Side chains and shape in a minibinder for a GIY-YIG protein

An arginine stands out from a helix of the target, a bacterial GIY-YIG domain-containing protein, in a stretch rich in lysines. A short strand, the loop leading into it and another helix bearing aromatic side chains make up the rest of the site. The binder is a miniprotein of 89 residues.

The target sequence: MDQTYHVYILASRRNGTLYTGVTGDLAARCSQHRNGQGSQFTERYGVHRLVHAETFADVSEAIAREKAIKKWHRAWKLELIERDNPQWLDLYDRLNV

The starting binder: MVKVVELEINGKRYEIYLYDKGEVHLGPDAPSSDEEIEKKAKAVAEFVKKNKSPEVKKVKILPDISPEPGYLKNFDKLVELIEKLLEEQ

The two are predicted to dock like this:
């Protein structure tokens, strides 16, 4: 049982609108957002670029992390993204071959 | 450049981020009543009027959180009122 869980942040663009989520299949979930099948929020505001992801073995830890990040000040979310992705690159291209 | 203010309305904290190009991001807490929507809209409009660059003709009000159910409905009301207040003066 090698299931992993991912907490992720989507952005519309550098310094744009942000969306935080949690999933057991990051590539599939990001694809749903890009195709307008993820949520009304991400579709309405064009929030599709994967700018941050964290991997967990424990679903309870992933859910707790996602809930915490959702309530963070915007400045803290921006700092989290820029720590490992200062150019706001779209990480989706790296999920599949 | 960004200018930031925090407001407290009925025990909830609201953040307003105003960027030089006129994008205004509203922070994580959404108002939950018509009273909170009106108070937040007035505070946002006042902050924007005082602080936006003269070159910015029109601002764009954007959310900045993953919404809970009902957030977008209240957010749409908030934006409509902010835009009305900015047009008045």

Every structure and every effect on binding described here is a computed prediction, and none has been measured. Each step makes a swap or two in the parent sequence, meaning the best design so far, and a variant takes over only if it ranks higher. At the outset, the binder cannot be placed on the target with confidence.

The first step, P63->V in the binder's fourth strand, ranks lower. Valine usually suits a strand and restores the backbone NH that proline lacks, but neither version has a reliable position on the target, so there are no contacts to explain the drop.

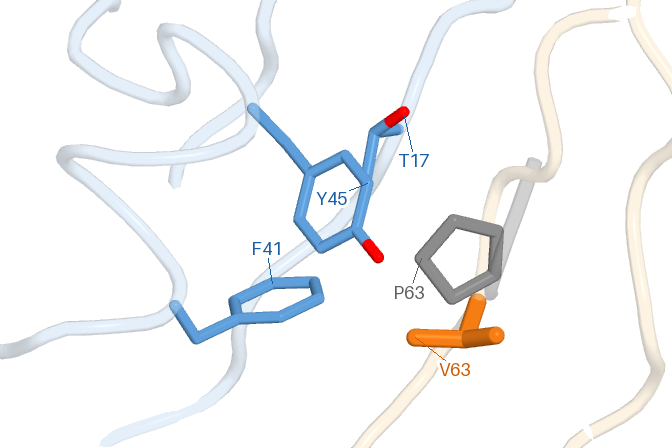
Binder swap P63->V, with the old side chain in gray, the new one in orange, and target residues T17, F41 and Y45 in blue. Each close-up shows one of several predicted models, with close polar atoms joined by dashes; a bond that most other predictions lack is treated as absent in the text.

At the same position, P63->I also ranks lower. The larger branched side chain leaves the docking just as uncertain. Together, these swaps suggest that proline's ring offers something that ordinary hydrophobic bulk does not replace.

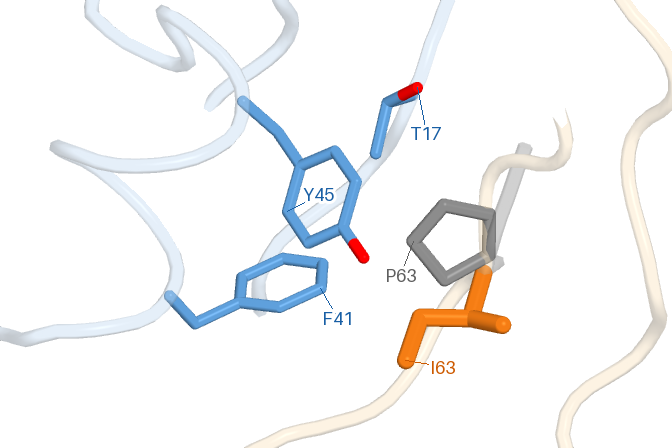
Binder swap P63->I, with target residues T17, F41 and Y45.

F75->A, in the binder's second helix, gives a lower-ranking design. Cutting an aromatic ring back to a methyl group could cost packing within the binder, but without a dependable complex that is only a guess.

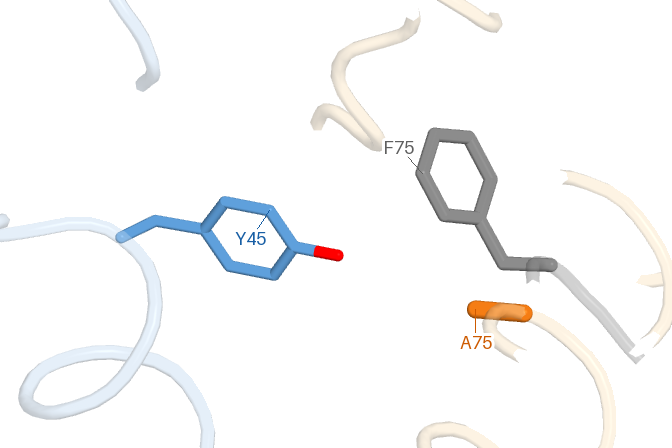
Binder swap F75->A, with target residue Y45.

With P28->D, in a binder loop, the design again ranks lower. An acid might seem a natural partner for so basic a site, yet adding one here, at the price of a rigid proline, does not settle the binder on the target.

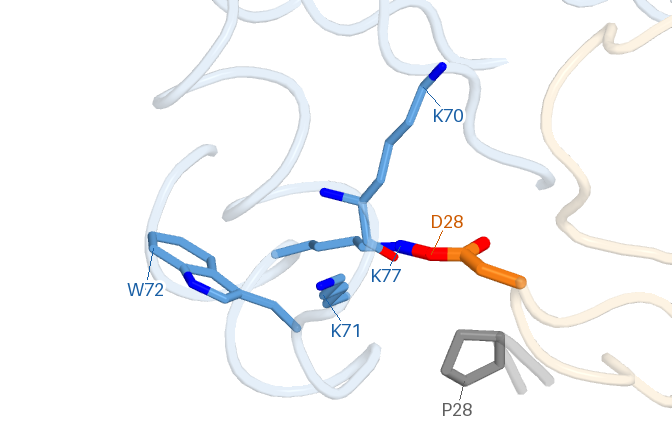
Binder swap P28->D, with target residues K70, K71, W72 and K77.

The next step pairs D64->L with I65->F in the loop after the fourth strand, and it ranks lower. The loop loses a charge and gains hydrophobic surface, and its placement stays unresolved. The effects of the two swaps cannot be separated.

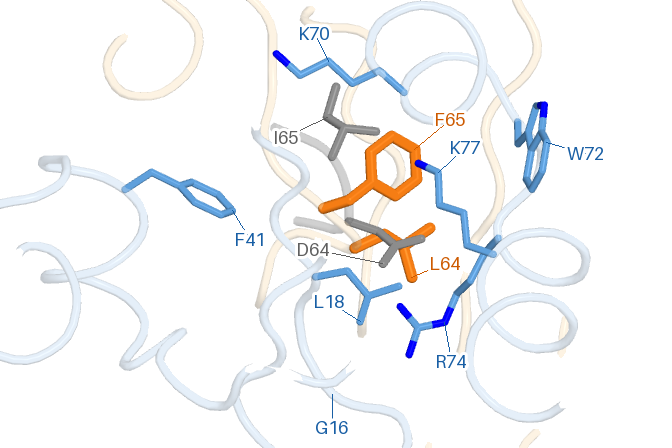
Binder swaps D64->L and I65->F, with target residues including L18, F41, K70, R74 and K77.

E23->Y, in the binder's third strand, ranks far higher and is carried forward in the parent sequence. The binder now takes up a well-defined position, with Y23 lying against R13 in a target loop. Glutamate could in principle pair with that arginine, but tyrosine offers a broad, flat face for the guanidinium group and its aliphatic stem. That fit plausibly helps fix the binder's orientation.

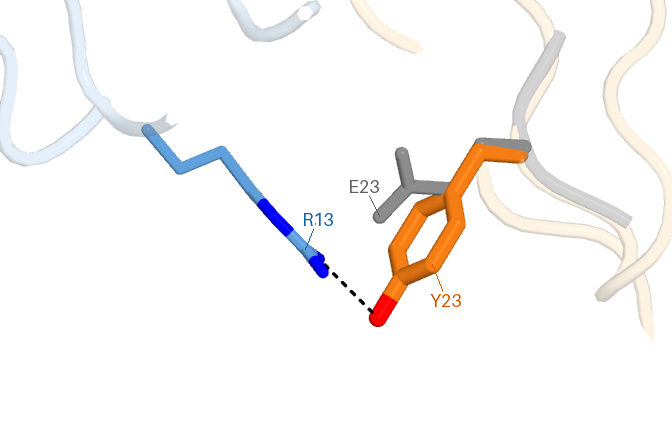
Binder swap E23->Y, with target residue R13.

On this new parent sequence, N51->Y in the first helix ranks far lower. Neither asparagine nor tyrosine keeps up a contact with the target here, so the interface offers no explanation.

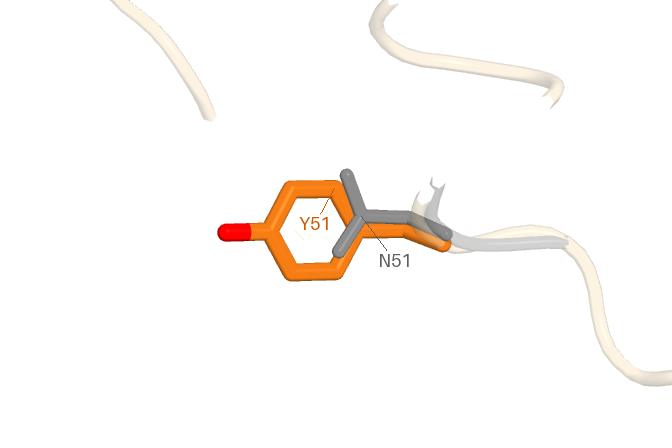
Binder swap N51->Y, with no target residue near enough to draw.

V5->L, in the first strand, ranks about level with the parent sequence and is not kept. Neither side chain engages the target consistently, and the binder seems to tolerate the extra carbon in this setting.

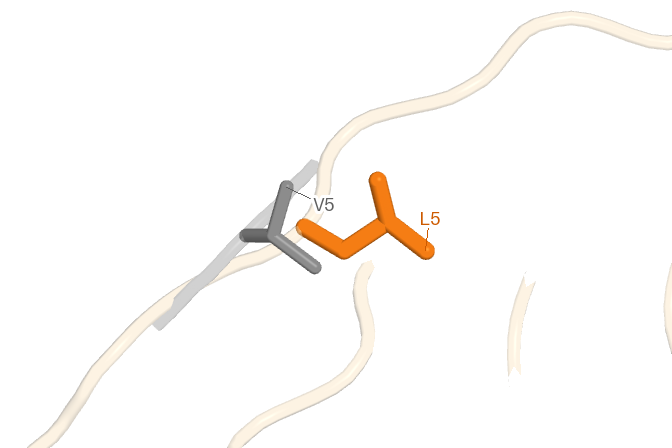
Binder swap V5->L, with no target residue close enough to show.

After Y17->L in the second strand, the design ranks far lower. The binder's tyrosine rests against target R74 and hydrogen bonds to the backbone of target A75; with leucine, the complex is no longer reliably defined. Leucine has neither a flat ring to lay against arginine nor a hydroxyl, and either loss could matter.

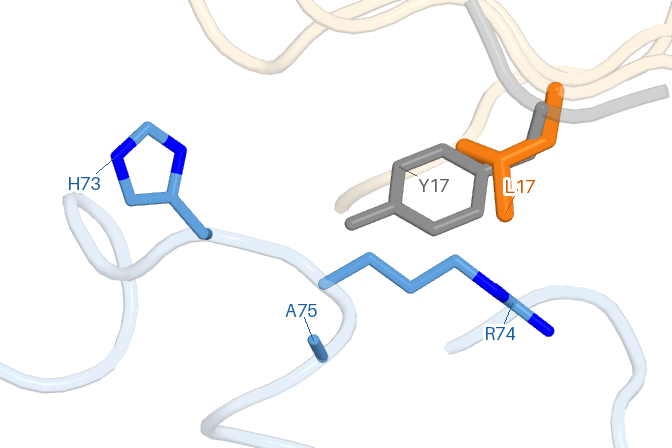
Binder swap Y17->L, with target residues H73, R74 and A75.

Making the binder swaps R13->H and I65->Y together ranks far lower. In the parent sequence, the binder's own R13, on the second strand, has no lasting target contact, while I65 nestles among target L18, Y19, T20, K70 and K77. The variant has no trustworthy placement. Tyrosine may be too large for the space isoleucine fills, although the histidine could share the blame.

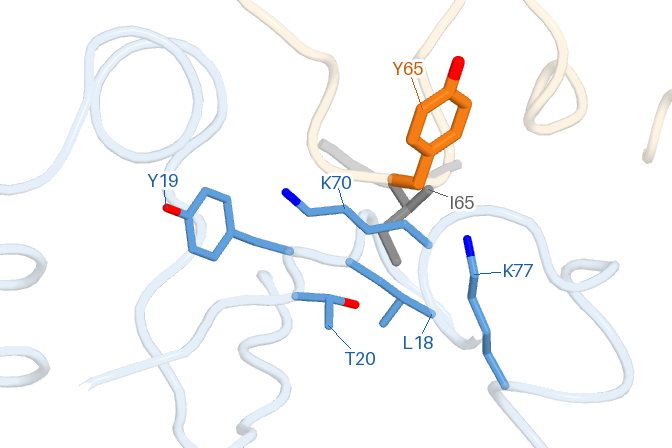
Binder swap I65->Y, with target residues L18, Y19, T20, K70 and K77.

H25->Y, in the third strand, ranks far lower. Histidine hydrogen bonds to the backbone of target N15 and fits against target G16, T17 and R74, whereas tyrosine leaves the docking in doubt. So close to the target's main chain, a compact ring with its own hydrogen-bonding nitrogens probably fits where a longer phenol cannot.

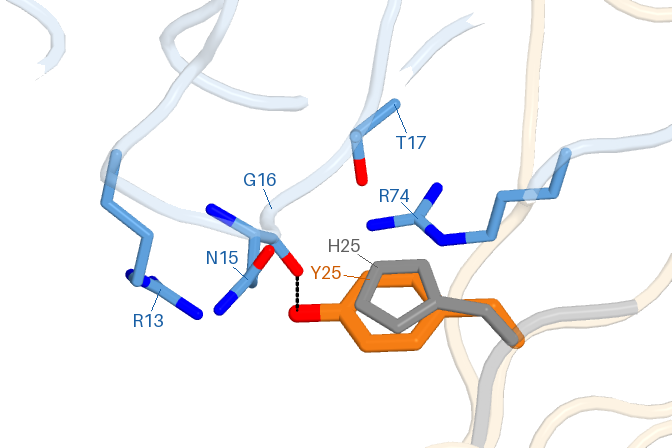
Binder swap H25->Y, with target residues R13, N15, G16, T17 and R74.

S53->P, in the loop after the first helix, ranks higher and joins the parent sequence. Neither residue holds a contact with the target, and elsewhere binder L72 comes away from target F41. Proline may help by stiffening the loop, but the contacts themselves do not account for the gain.

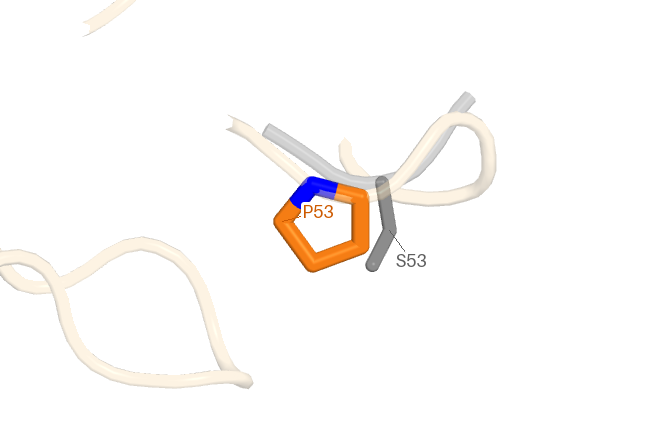
Binder swap S53->P, with no target residue within drawing range.

Combining V5->L with K40->I, in the first helix, gives a design that ranks far lower. Neither position engages the target steadily, yet the interface shifts. Binder D29 gains a salt bridge to target K71, and binder L72 returns to target F41. Meanwhile binder Y23 leaves target R13, binder H25 loses its hydrogen bond to target N15, and the backbone of binder P63 loses its bond to target T17. The lost contacts appear to be worth more than the new ones, though neither swap can be singled out as the cause.

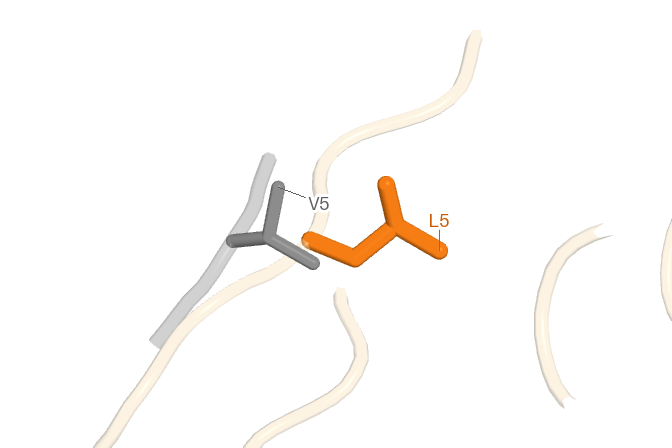
Binder swap V5->L, with no target residue near enough to appear.

When K40->I is paired with N51->Y, the design ranks higher, and both swaps enter the parent sequence. These helix positions have no persistent target contact before or after. At the interface, binder S66 gives up a hydrogen bond to the backbone of target T20 and makes one from its own backbone to target K70. That small exchange hardly explains the result. Each swap has already appeared in a design that ranks far lower, so their effects seem to depend on the surrounding sequence.

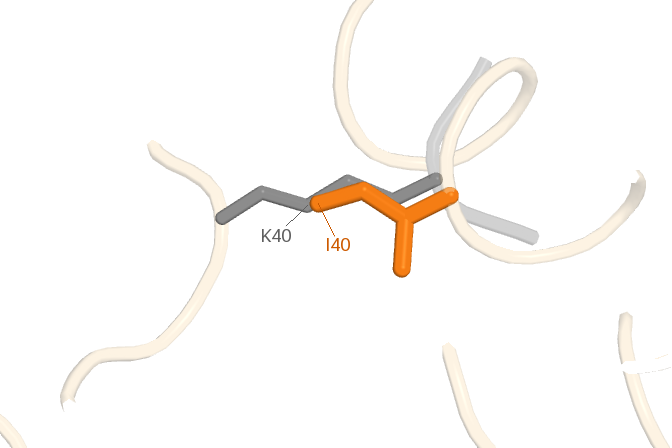
Binder swap K40->I, with no target residue close enough to draw.

I65->H ranks far lower. Isoleucine sits against target L18, T20, K70 and K77, and histidine retains only K70. Its neighbours loosen too: binder P63 no longer lies against target T17, the backbone of binder D64 loses its hydrogen bond to target R74, and binder S66 loses its main-chain pairing with target L18. A branched, nonpolar side chain probably seats the whole loop by fitting between the target's strand and the lysine stems, which would also agree with the earlier variants carrying phenylalanine or tyrosine here.

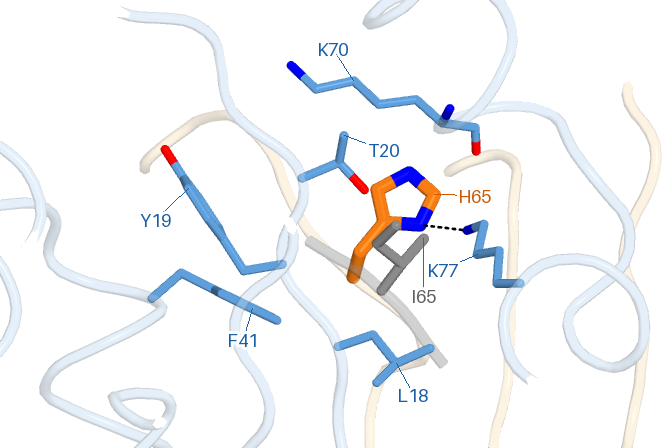
Binder swap I65->H, with target residues L18, Y19, T20, F41, K70 and K77.

With P63->L, the design ranks far lower. In the parent sequence, proline tucks against target T17, F41 and Y45 while its backbone hydrogen bonds to T17; the leucine variant cannot be docked with any certainty. Proline rings sit well on aromatic faces and restrict the main chain, which may be why valine, isoleucine and leucine all fall short.

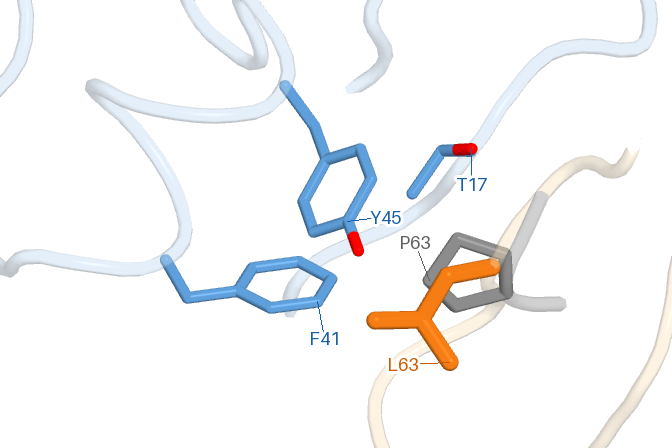
Binder swap P63->L, laid onto the earlier design's pose, with target residues T17, F41 and Y45.

The swap D64->N ranks far lower. Aspartate forms salt bridges with target R74 and K77, lies against R74, and uses its backbone to hydrogen bond with R74 and the main chain of target L18. Asparagine is nearly the same shape and could in principle keep the backbone bonds, yet the binder loses its defined position. That points to the negative charge as the important feature.

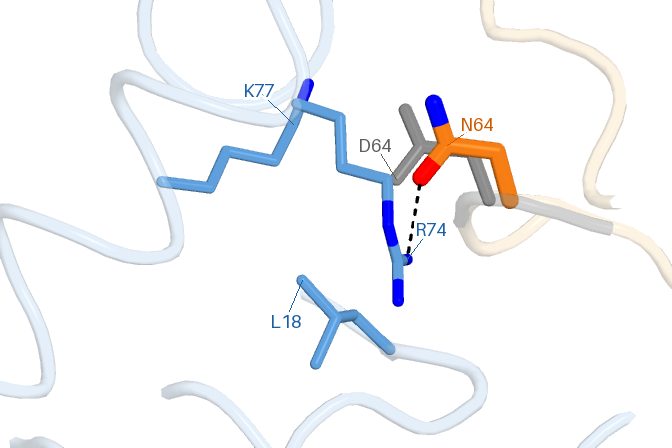
Binder swap D64->N, with target residues L18, R74 and K77.

D64->F likewise ranks far lower, with no reliable complex. Phenylalanine removes the carboxylate that pairs with target R74 and K77 and adds a bulky ring. Aromatic rings lie against arginines elsewhere in this interface, but here one apparently cannot stand in for the charge.

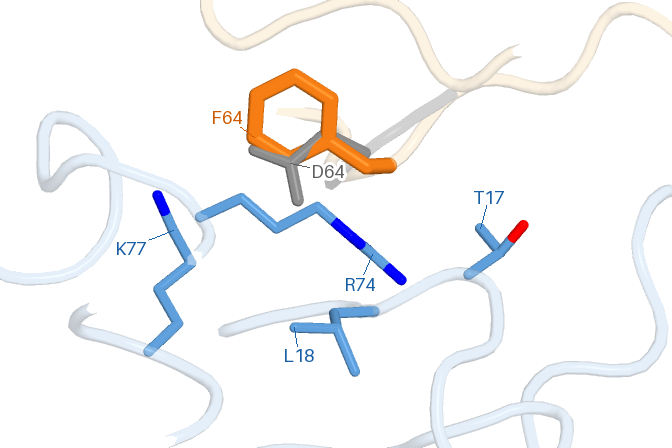
Binder swap D64->F, with target residues T17, L18, R74 and K77.

The best design of the run carries E23->Y, K40->I, N51->Y and S53->P. It ranks far higher than the start, and its interface is predicted with confidence.

Its sequence: MVKVVELEINGKRYEIYLYDKGYVHLGPDAPSSDEEIEKIAKAVAEFVKKYKPPEVKKVKILPDISPEPGYLKNFDKLVELIEKLLEEQ

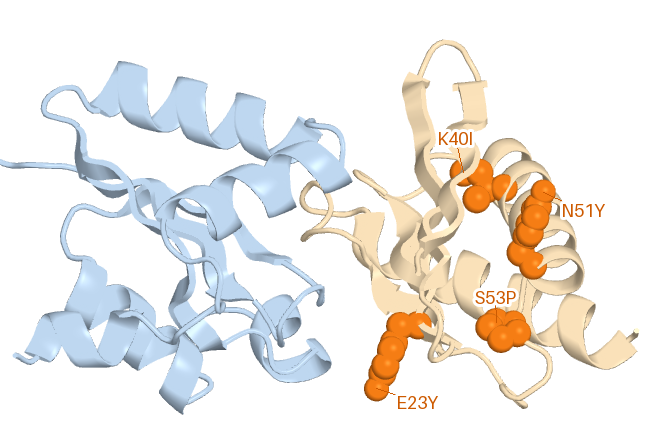
The whole final complex, with the target in pale blue, the binder in pale orange and the side chains that differ from the start as orange spheres.

Against this target, the predictions favor a binder segment, positions 63 to 66, that runs along the target's strand and pairs backbones with its L18. They prefer proline at 63 against target F41 and Y45, aspartate at 64 for target R74 and K77, and isoleucine at 65 beside target L18, T20 and the lysines. On the binder's sheet, they favor tyrosine at 17 against target R74, tyrosine at 23 against target R13, and histidine at 25 bonding to the backbone of target N15. In the final model, binder R13 and E15 also meet target H73, and binder E68 and D76 form salt bridges with target K71 and R44 respectively, though no step tests these alone.

The predictions disfavor removing the charge at 64, putting a ring at 65, trading the proline at 63 for an open aliphatic chain, enlarging the histidine at 25 or giving up the tyrosine at 17. Away from the interface, they favor proline at 53 and, with it in place, isoleucine at 40 together with tyrosine at 51, a pair best judged in combination.